Scientist: The target is the bacterial toxin HigB-1: MRFVIVSKKSLALYTELKGAERYPPGIVDAFFDAIAMIDAIQDDKELLAFRGYHFEKLKGKLKAFHSLRLNKQYRLLVKLLEDGEGKYFEIADIDDYH

The starting nanobody, numbered sequentially along its chain, is: QVQLVESGGGSVQAGGSLRLSCAASGSISSFVKVAWFRQAPGKGREGVAVIAGATTYADAVKGRFTISQDNAKNTLYLQMNSLKPEDTAMYYCAASKVFYPYSDPFDPSHFDYWGQGTQVTVSS

Predicted structure:
């Protein structure tokens, strides 16, 4: 699916690996794997088949977001939006949800 | 509403230097992309330099121009050294809150915020 990046931290990580040192080993790899999965799917419902991501809409202050879990502590925050070309993802930040 | 205002343009002889500034009325750190474009008479608007995670320069300015961002001063800069007559153009500051993967980083249609421009004239 189409995606865009709306976070400076995530963009710096995506383009330059900048800020990778703030995360435990494996989180940066999981971030790239999650974005590669988002890029490869045709519809957001396909993420539900990958149960390790626990793809879900959030509640409360984060109710505008969905998340993909990267491990037991970190998740990737995204928005699922739609325009004249169909659905797309906005890639936001890596969030510590523990 | 965010407004961008350029300054620091002027006339200079070839080999000279100028520093352009772009003041933002809102927080410039809220943009994921910031850039300088230029437009010479009779030509299209072309990208000069962009910060979008990575920094990218147009081939014509590599090694001579430096883009930088000062979040504390809410300002984007373009340091222009070793200026040439072909650098003569109207220079524009541009920004966006959205990064589009797999697109030309210099595609002007992917920038939503523009300044009014500042003239740079380089005489031989």
């Amino acid at each position: 699916m189409r995606f865009v990046i709306v976070s400076k931290k995530s963009l710096a990580l995506y383009t330059e690996l900048k800020g990778a040192e703030r995360y435990p080993p494996g989180i940066v790899d999981a971030f790239f794997d999650a974005i590669a999965m988002i890029d490869a799917i045709q519809d957001d419902k396909e993420l539900l088949a990958f149960r390790g991501y626990h793809f879900e809409k959030l509640k409360g202050k984060l109710k505008a977001f969905h998340s993909l879990r990267l491990n037991k502590q970190y998740r990737l925050l995204v928005k699922l939006l739609e325009d004249g070309e169909g659905k797309y993802f906005e890639i936001a930040d890596i969030d510590d949800y523990h | 509403q965010v407004q961008l205002v350029e300054s620091g343009g002027g006339s200079v002889q070839a080999g000279g230097s100028l520093r352009l500034s772009c003041a933002a009325s809102g927080s410039i750190s809220s943009f994921v992309k910031v850039a300088w474009f230029r437009q010479a008479p009779g030509k299209g608007r072309e990208g000069v330099a962009v910060i979008a995670g990575a920094t990218t320069y147009a081939d014509a300015v590599k090694g001579r121009f430096t883009i930088s961002q000062d979040n504390a001063k809410n300002t984007l800069y373009l340091q222009m050294n070793s200026l040439k007559p072909e650098d003569t153009a109207m220079y524009y500051c541009a920004a966006s809150k959205v990064f589009y993967p797999y697109s030309d980083p210099f595609d002007p249609s992917h920038f939503d915020y523009w300044g009014q421009g500042t003239q740079v004239t380089v005489s031989s």

The structures and binding effects here are model predictions, so experiments might show something different.

The first mutant has K97W and P101L in the binder's CDR3. What happens?

Colleague: The starting design has no reliable placement on the target, so neither old residue has known contacts. The mutant underperforms in silico. Its placement is also uncertain, leaving no contacts to explain the drop, and the starting design remains the current lead.

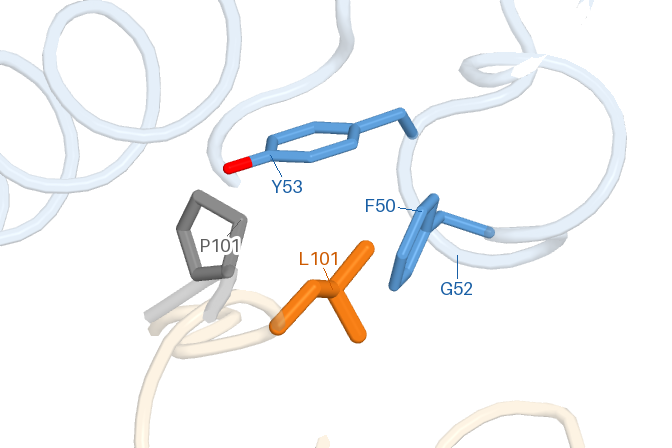
P101L near target F50, G52 and Y53, with the old binder laid onto the new pose; in close-ups the old side chain is gray, the new one orange and target residues blue. These views use one predicted model apiece and draw its polar contacts as dashes; a bond that most other predictions lack is treated as absent in the text.

Scientist: What about Y100M with P101D, in the same loop?

Colleague: Again, the old residues have no dependable partners. This pair is predicted to bind worse and is dropped. It gives up an aromatic ring and a rigid proline, but without a settled pose I can't say which matters.

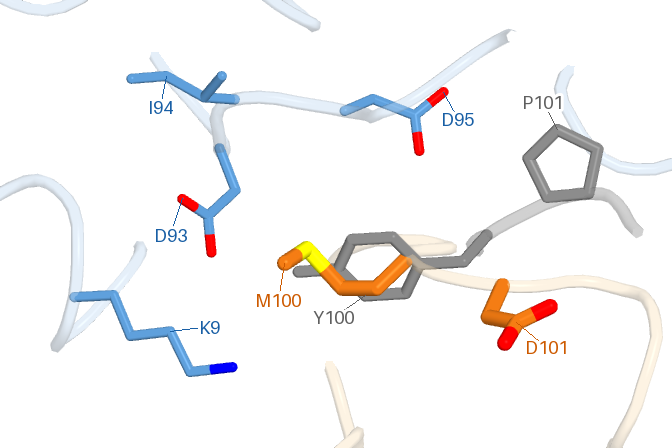
P101D and Y100M near target K9, D93, I94 and D95, with the old binder laid onto the new pose.

Scientist: And F99Y, which adds only a hydroxyl in CDR3?

Colleague: F99's contacts are unknown at this stage. The substitution is predicted to be harmful and isn't kept. The binder still finds no definite site, so the reason is unclear.

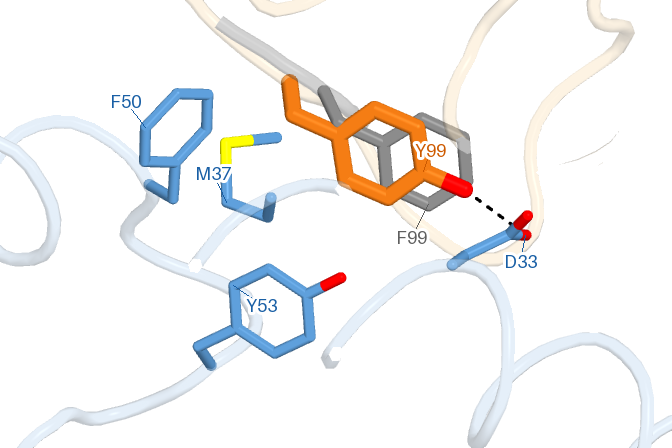
F99Y near target D33, M37, F50 and Y53, with the old binder laid onto the new pose.

Scientist: Suppose A54S in CDR2 joins K97D, V98K and P101V in CDR3?

Colleague: None of those positions has an established contact. Predicted affinity is lower, and the pose stays unresolved, so no single substitution can be blamed. The starting design stands.

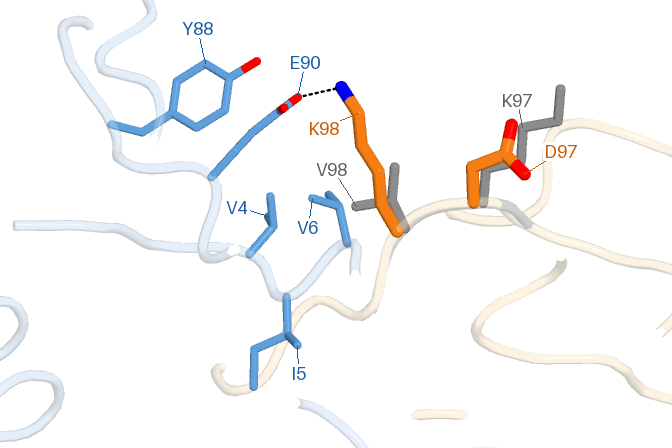
V98K and K97D with target V4, I5, V6, Y88 and E90.

Scientist: What does K97Y do by itself?

Colleague: It replaces a flexible, charged CDR3 residue that has no assignable partner. The mutant outperforms the start by a wide margin in silico and becomes the current lead. The binder now takes a well-defined position along the target's N-terminal strand and the following helix. Y97 only grazes target I5 and V6, too little to explain the gain. Perhaps its ring steadies CDR3 in a shape that lets neighboring residues engage.

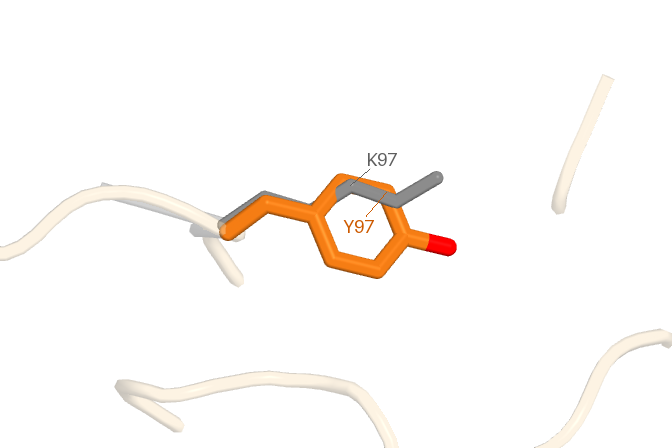
A close-up of K97Y, with no target residue near enough to be drawn.

Scientist: On that lead, how do V32I in CDR1 and F99Y fare?

Colleague: V32 rests against target V6 and S7. F99 lies against target I5 and L11, and its backbone hydrogen-bonds to that of I5, as paired strands do. The modelled interface deteriorates, so neither substitution is kept. Yet the old contacts persist, I32 adds target K8 and L11, Y99 adds target Y14, and binder Y102 meets target F3. The contacts don't account for the loss.

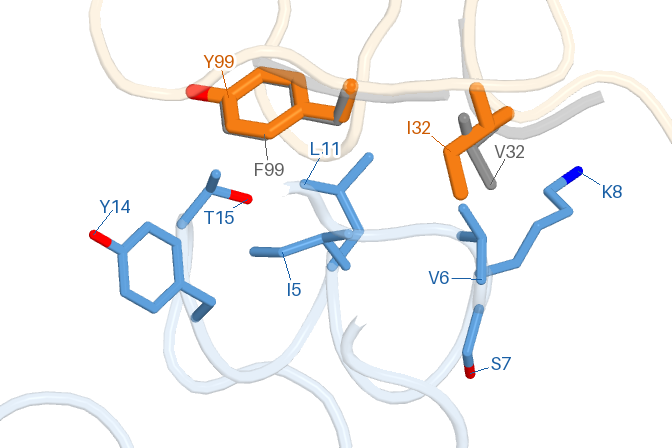
F99Y and V32I with target I5, V6, S7, K8, L11, Y14 and T15.

Scientist: Then S29I in CDR1 with Y102H in CDR3?

Colleague: S29 hydrogen-bonds through its backbone to target K8, while Y102 both hydrogen-bonds to target D39 and leans on it. This mutant underperforms in silico, and the lead is unchanged. Both bonds survive and binder V32 gains contact with K8, but histidine loses the close fit against D39. That may contribute, as might putting a greasy isoleucine near a charged lysine.

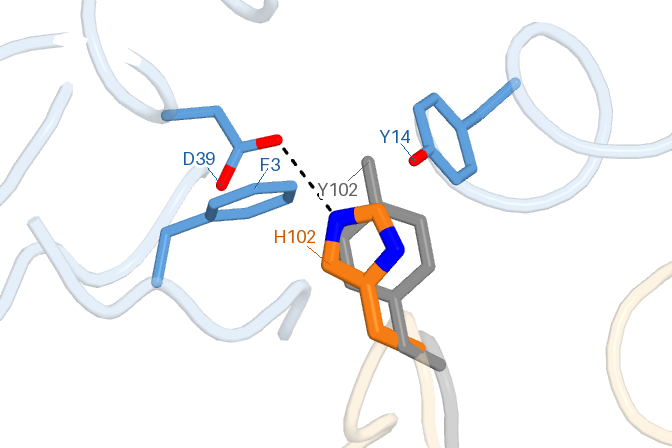
Y102H with target F3, Y14 and D39.

Scientist: What if F99W enlarges the CDR3 ring that sits against target I5 and L11?

Colleague: F99 also supplies the backbone bond to I5. The mutant is predicted to bind much worse and is discarded. It no longer has a trustworthy pose. The larger indole may be hard to accommodate with the rest of the binder as it stands.

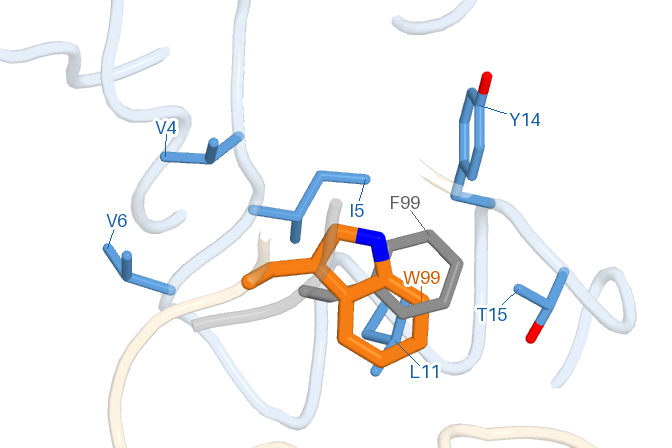
F99W with target V4, I5, V6, L11, Y14 and T15, the mutant laid onto the earlier design's pose.

Scientist: And F99W together with S29E, V98K and Y102H?

Colleague: Beforehand, S29 bonds to target K8, F99 meets target I5 and L11, and Y102 engages target D39. V98, in CDR3, sits against target V4 and V6. Predicted affinity is higher, and all four substitutions enter the current lead.

K98 gives up V6 but keeps V4, hydrogen-bonds to target Y88 and forms a salt bridge with target E90. Lysine suits that spot, with a hydrocarbon stem for the valine and a charged tip for the polar groups. W99 keeps phenylalanine's contacts and extends to Y14 and T15 on the target helix. E29 and H102 retain their hydrogen bonds. Since tryptophan alone is predicted to hurt, its effect seems to depend on its companions. K98 might anchor the loop for it, but no mutant isolates that.

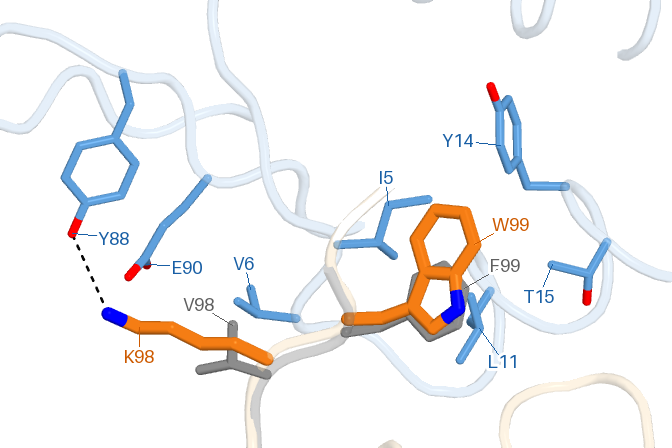
F99W and V98K with target I5, V6, L11, Y14, T15, Y88 and E90.

Scientist: How about V32S, A52L, G53A and P101Y, spread across all three CDRs?

Colleague: V32 nestles against target V6 and S7, and P101 against target F3. In CDR2, A52 brushes target L11 and T15, while G53 skims those plus A12 and E16. The modelled interface deteriorates sharply, and the lead stays. The pose becomes uncertain. Losing valine's nonpolar surface, adding bulk at 52 or removing the proline could each be responsible.

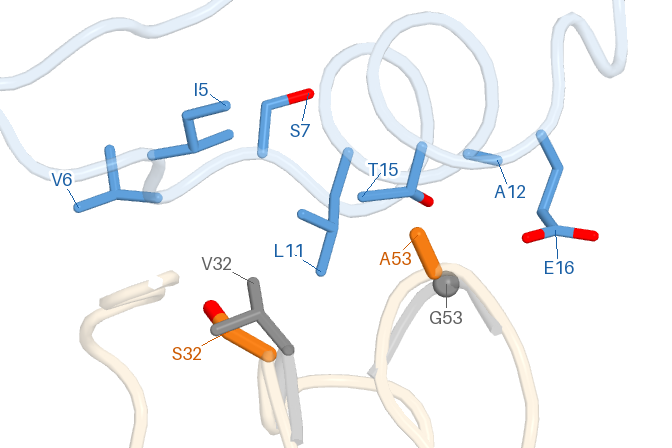
V32S and G53A with target I5, V6, S7, L11, A12, T15 and E16, the mutant laid onto the earlier design's pose.

Scientist: What does P101R do alone?

Colleague: It removes the CDR3 proline that lies against target F3. The substitution is predicted to be very harmful and is rejected. The binder loses its defined placement. Proline probably both stiffens the loop and offers a compact nonpolar face to the phenyl ring, which a flexible, charged arginine would do poorly.

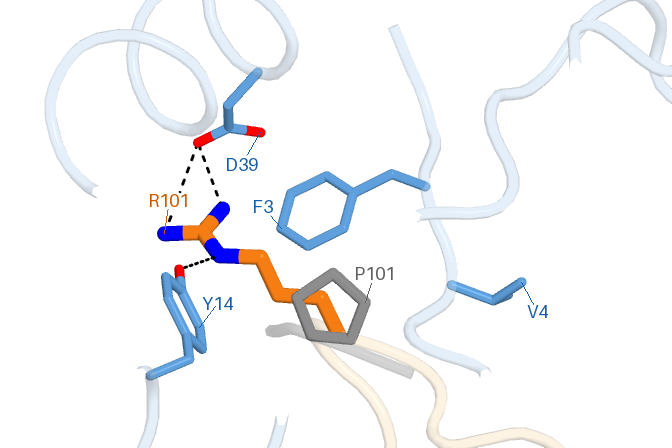
P101R with target F3, V4, Y14 and D39.

Scientist: And A52T with G53A in CDR2?

Colleague: Both old residues make only glancing contact with the target helix, around L11 and T15. This mutant is predicted to bind better and takes over as the current lead. T52 just brushes target L11, while A53 fits against L11 and target A12. The added methyl at 53 plausibly fills a small nonpolar gap, and alanine also restricts the backbone more than glycine. Threonine may help too, since the two arrive together.

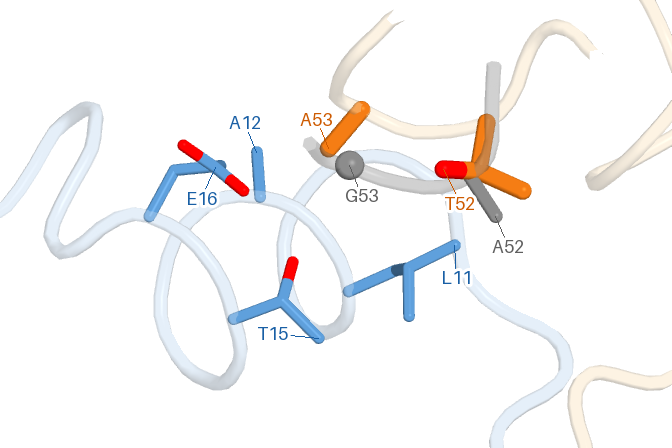
G53A and A52T with target L11, A12, T15 and E16.

Scientist: What comes of F31E and V32I in CDR1, A53Y in CDR2 and Y100F in CDR3?

Colleague: In the lead, F31 grazes target K8, V32 contacts target V6, S7 and K8, A53 meets target L11 and A12, and Y100 rests on target V4. Predicted affinity is far lower, so none is carried forward. E31 and F100 keep the same partners, and I32 adds L11. Y53 keeps L11 but trades A12 for target T15 and E16. Binder Y97 now presses on V6 and hydrogen-bonds to target E90, while binder K98 loses its bond to target Y88. A bulky ring at 53 might shift the binder, though any of the substitutions could contribute.

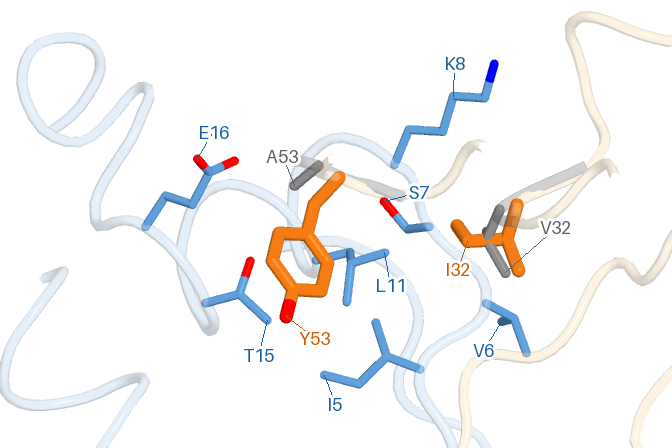
V32I and A53Y with target I5, V6, S7, K8, L11, T15 and E16.

Scientist: What about V32I paired with W99Y?

Colleague: V32 covers target V6, S7 and K8, and W99 spans target I5, L11, Y14 and T15. The pair underperforms in silico, leaving the lead in place. I32 again reaches L11. Y99 preserves the backbone bond to I5 but loses Y14, so the smaller ring may cover the helix less well.

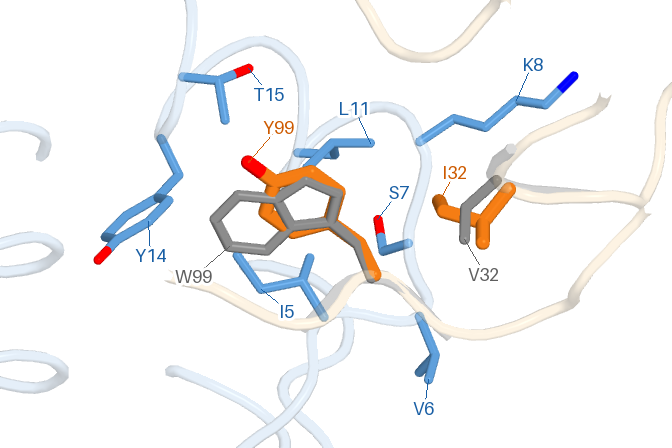
W99Y and V32I with target I5, V6, S7, K8, L11, Y14 and T15.

Scientist: And W99Y with E29S instead?

Colleague: W99 has those same partners, and E29 in CDR1 makes the backbone bond to target K8. The combination is predicted to be harmful and is set aside. Serine keeps that bond, which needs no particular side chain, while Y99 again misses target Y14. That repeated loss points toward position 99, although removing a negative charge near K8 could also matter.

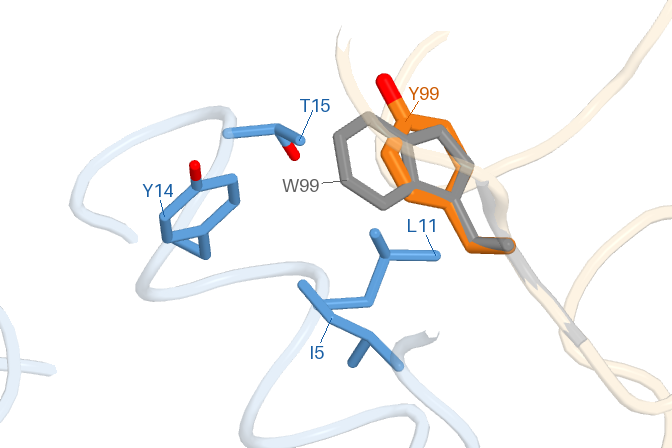
W99Y with target I5, L11, Y14 and T15.

Scientist: Suppose tryptophans go into CDR1 and CDR3, as F31W and Y97W?

Colleague: F31 makes slight contact with target K8, as Y97 does with target I5 and V6. The mutant is predicted to bind worse, and the lead holds. W31 still only grazes K8. W97 presses against V6 and target E90, and binder A53 gains target E16, but binder K98 loses its hydrogen bond to target Y88. As in the F31E combination, that loss accompanies residue 97 engaging E90, suggesting that it gets in the lysine's way.

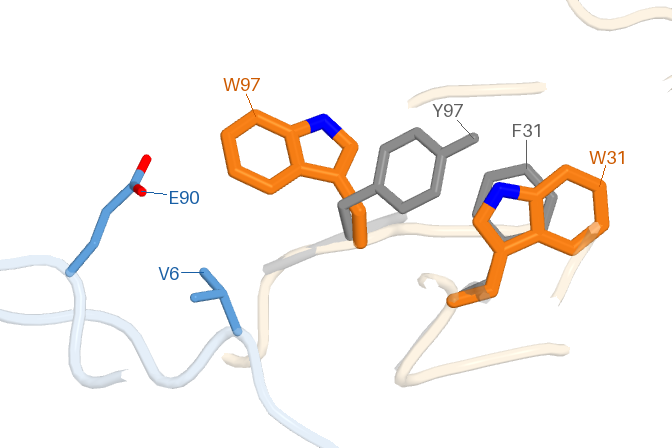
Y97W and F31W with target V6 and E90.

Scientist: How does T52N fare in CDR2?

Colleague: T52 is in light contact with target L11. The modelled interface deteriorates, so threonine stays. N52 touches L11 just as lightly, and the contacts offer no explanation. Threonine's branched side chain may support the loop better, or suit a leucine neighbor better than an amide does.

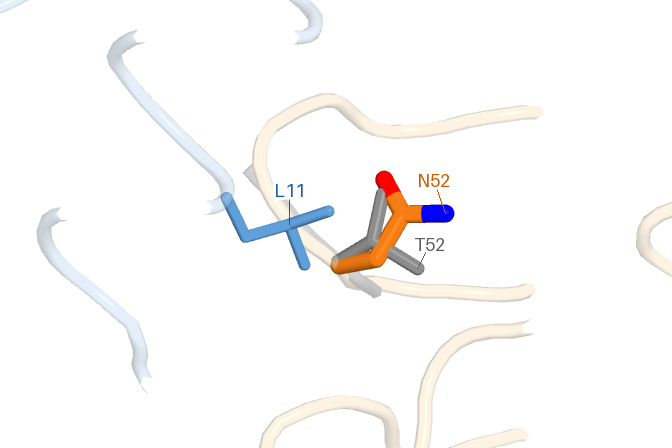
T52N with target L11.

Scientist: What about V32I on its own?

Colleague: V32 sits against target V6, S7 and K8. Predicted affinity is essentially unchanged, and the lead keeps valine. Isoleucine adds target L11 with no evident benefit. That suggests W99Y is the costly half of their earlier pairing.

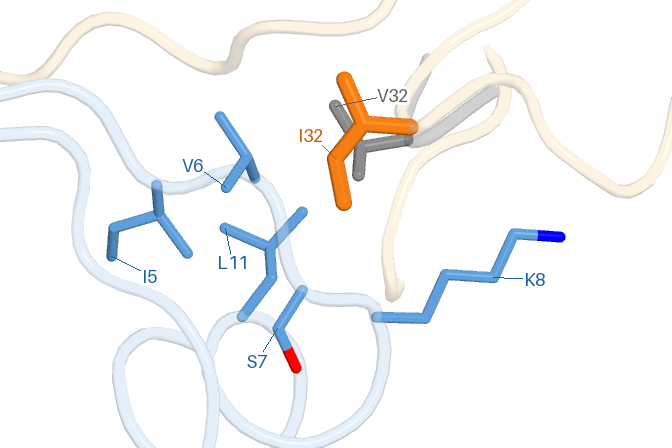
V32I with target I5, V6, S7, K8 and L11.

Scientist: And A53L in CDR2 with W99F in CDR3?

Colleague: A53 fits against target L11 and A12, while W99 pairs with the backbone of target I5 and covers I5, L11, Y14 and T15. The mutant underperforms badly in silico and isn't kept. No dependable pose remains. Leucine may fit poorly against the helix, and phenylalanine offers less surface. An earlier lead holds its pose with F99, which casts some suspicion on leucine without proving it.

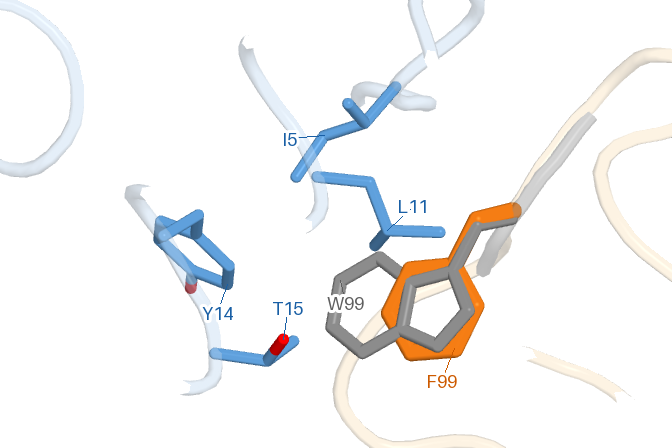
W99F with target I5, L11, Y14 and T15.

Scientist: Which design is best overall?

Colleague: It is the lead carrying S29E, A52T, G53A, K97Y, V98K, F99W and Y102H, which has a confidently modelled interface and is predicted to bind far better than the start: QVQLVESGGGSVQAGGSLRLSCAASGSIESFVKVAWFRQAPGKGREGVAVITAATTYADAVKGRFTISQDNAKNTLYLQMNSLKPEDTAMYYCAASYKWYPHSDPFDPSHFDYWGQGTQVTVSS

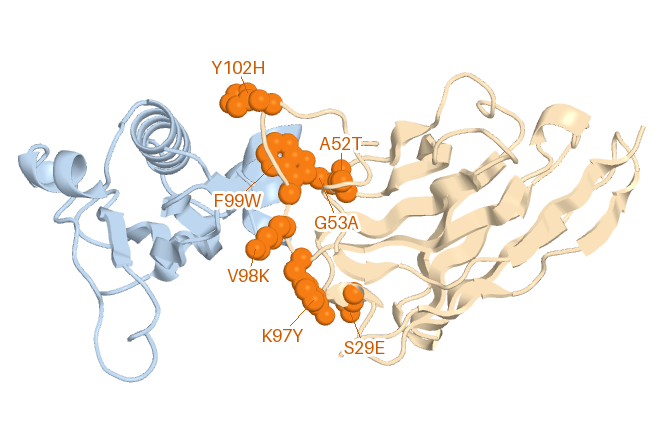
The whole final complex, with the target pale blue, the binder pale orange and side chains that differ from the start as orange spheres.

Scientist: So what does this target want from a binder?

Colleague: The predictions favor a CDR3 that runs along the target's N-terminal strand. Binder position 99 pairs with the backbone of target I5, and tryptophan there reaches the helix at L11, Y14 and T15, though it is favored only alongside its companion substitutions. Lysine at 98 suits target V4, Y88 and E90. Binder Y100 covers V4, P101 meets target F3, and H102 hydrogen-bonds to target D39. Tyrosine at 97 appears to establish the pose with little direct contact.

In CDR1, the predictions favor valine or isoleucine at 32 against target V6, S7 and K8, with the backbone of 29 bonding to K8. In CDR2 they favor small residues: T52 near target L11, A53 against L11 and A12, and A54 against target E16.

They argue against replacing P101 or putting asparagine at 52 and, less directly, against bulk at 53, shrinking W99 in the final design, or disturbing K98's bond to target Y88. Extra contacts alone don't reliably raise predicted affinity here.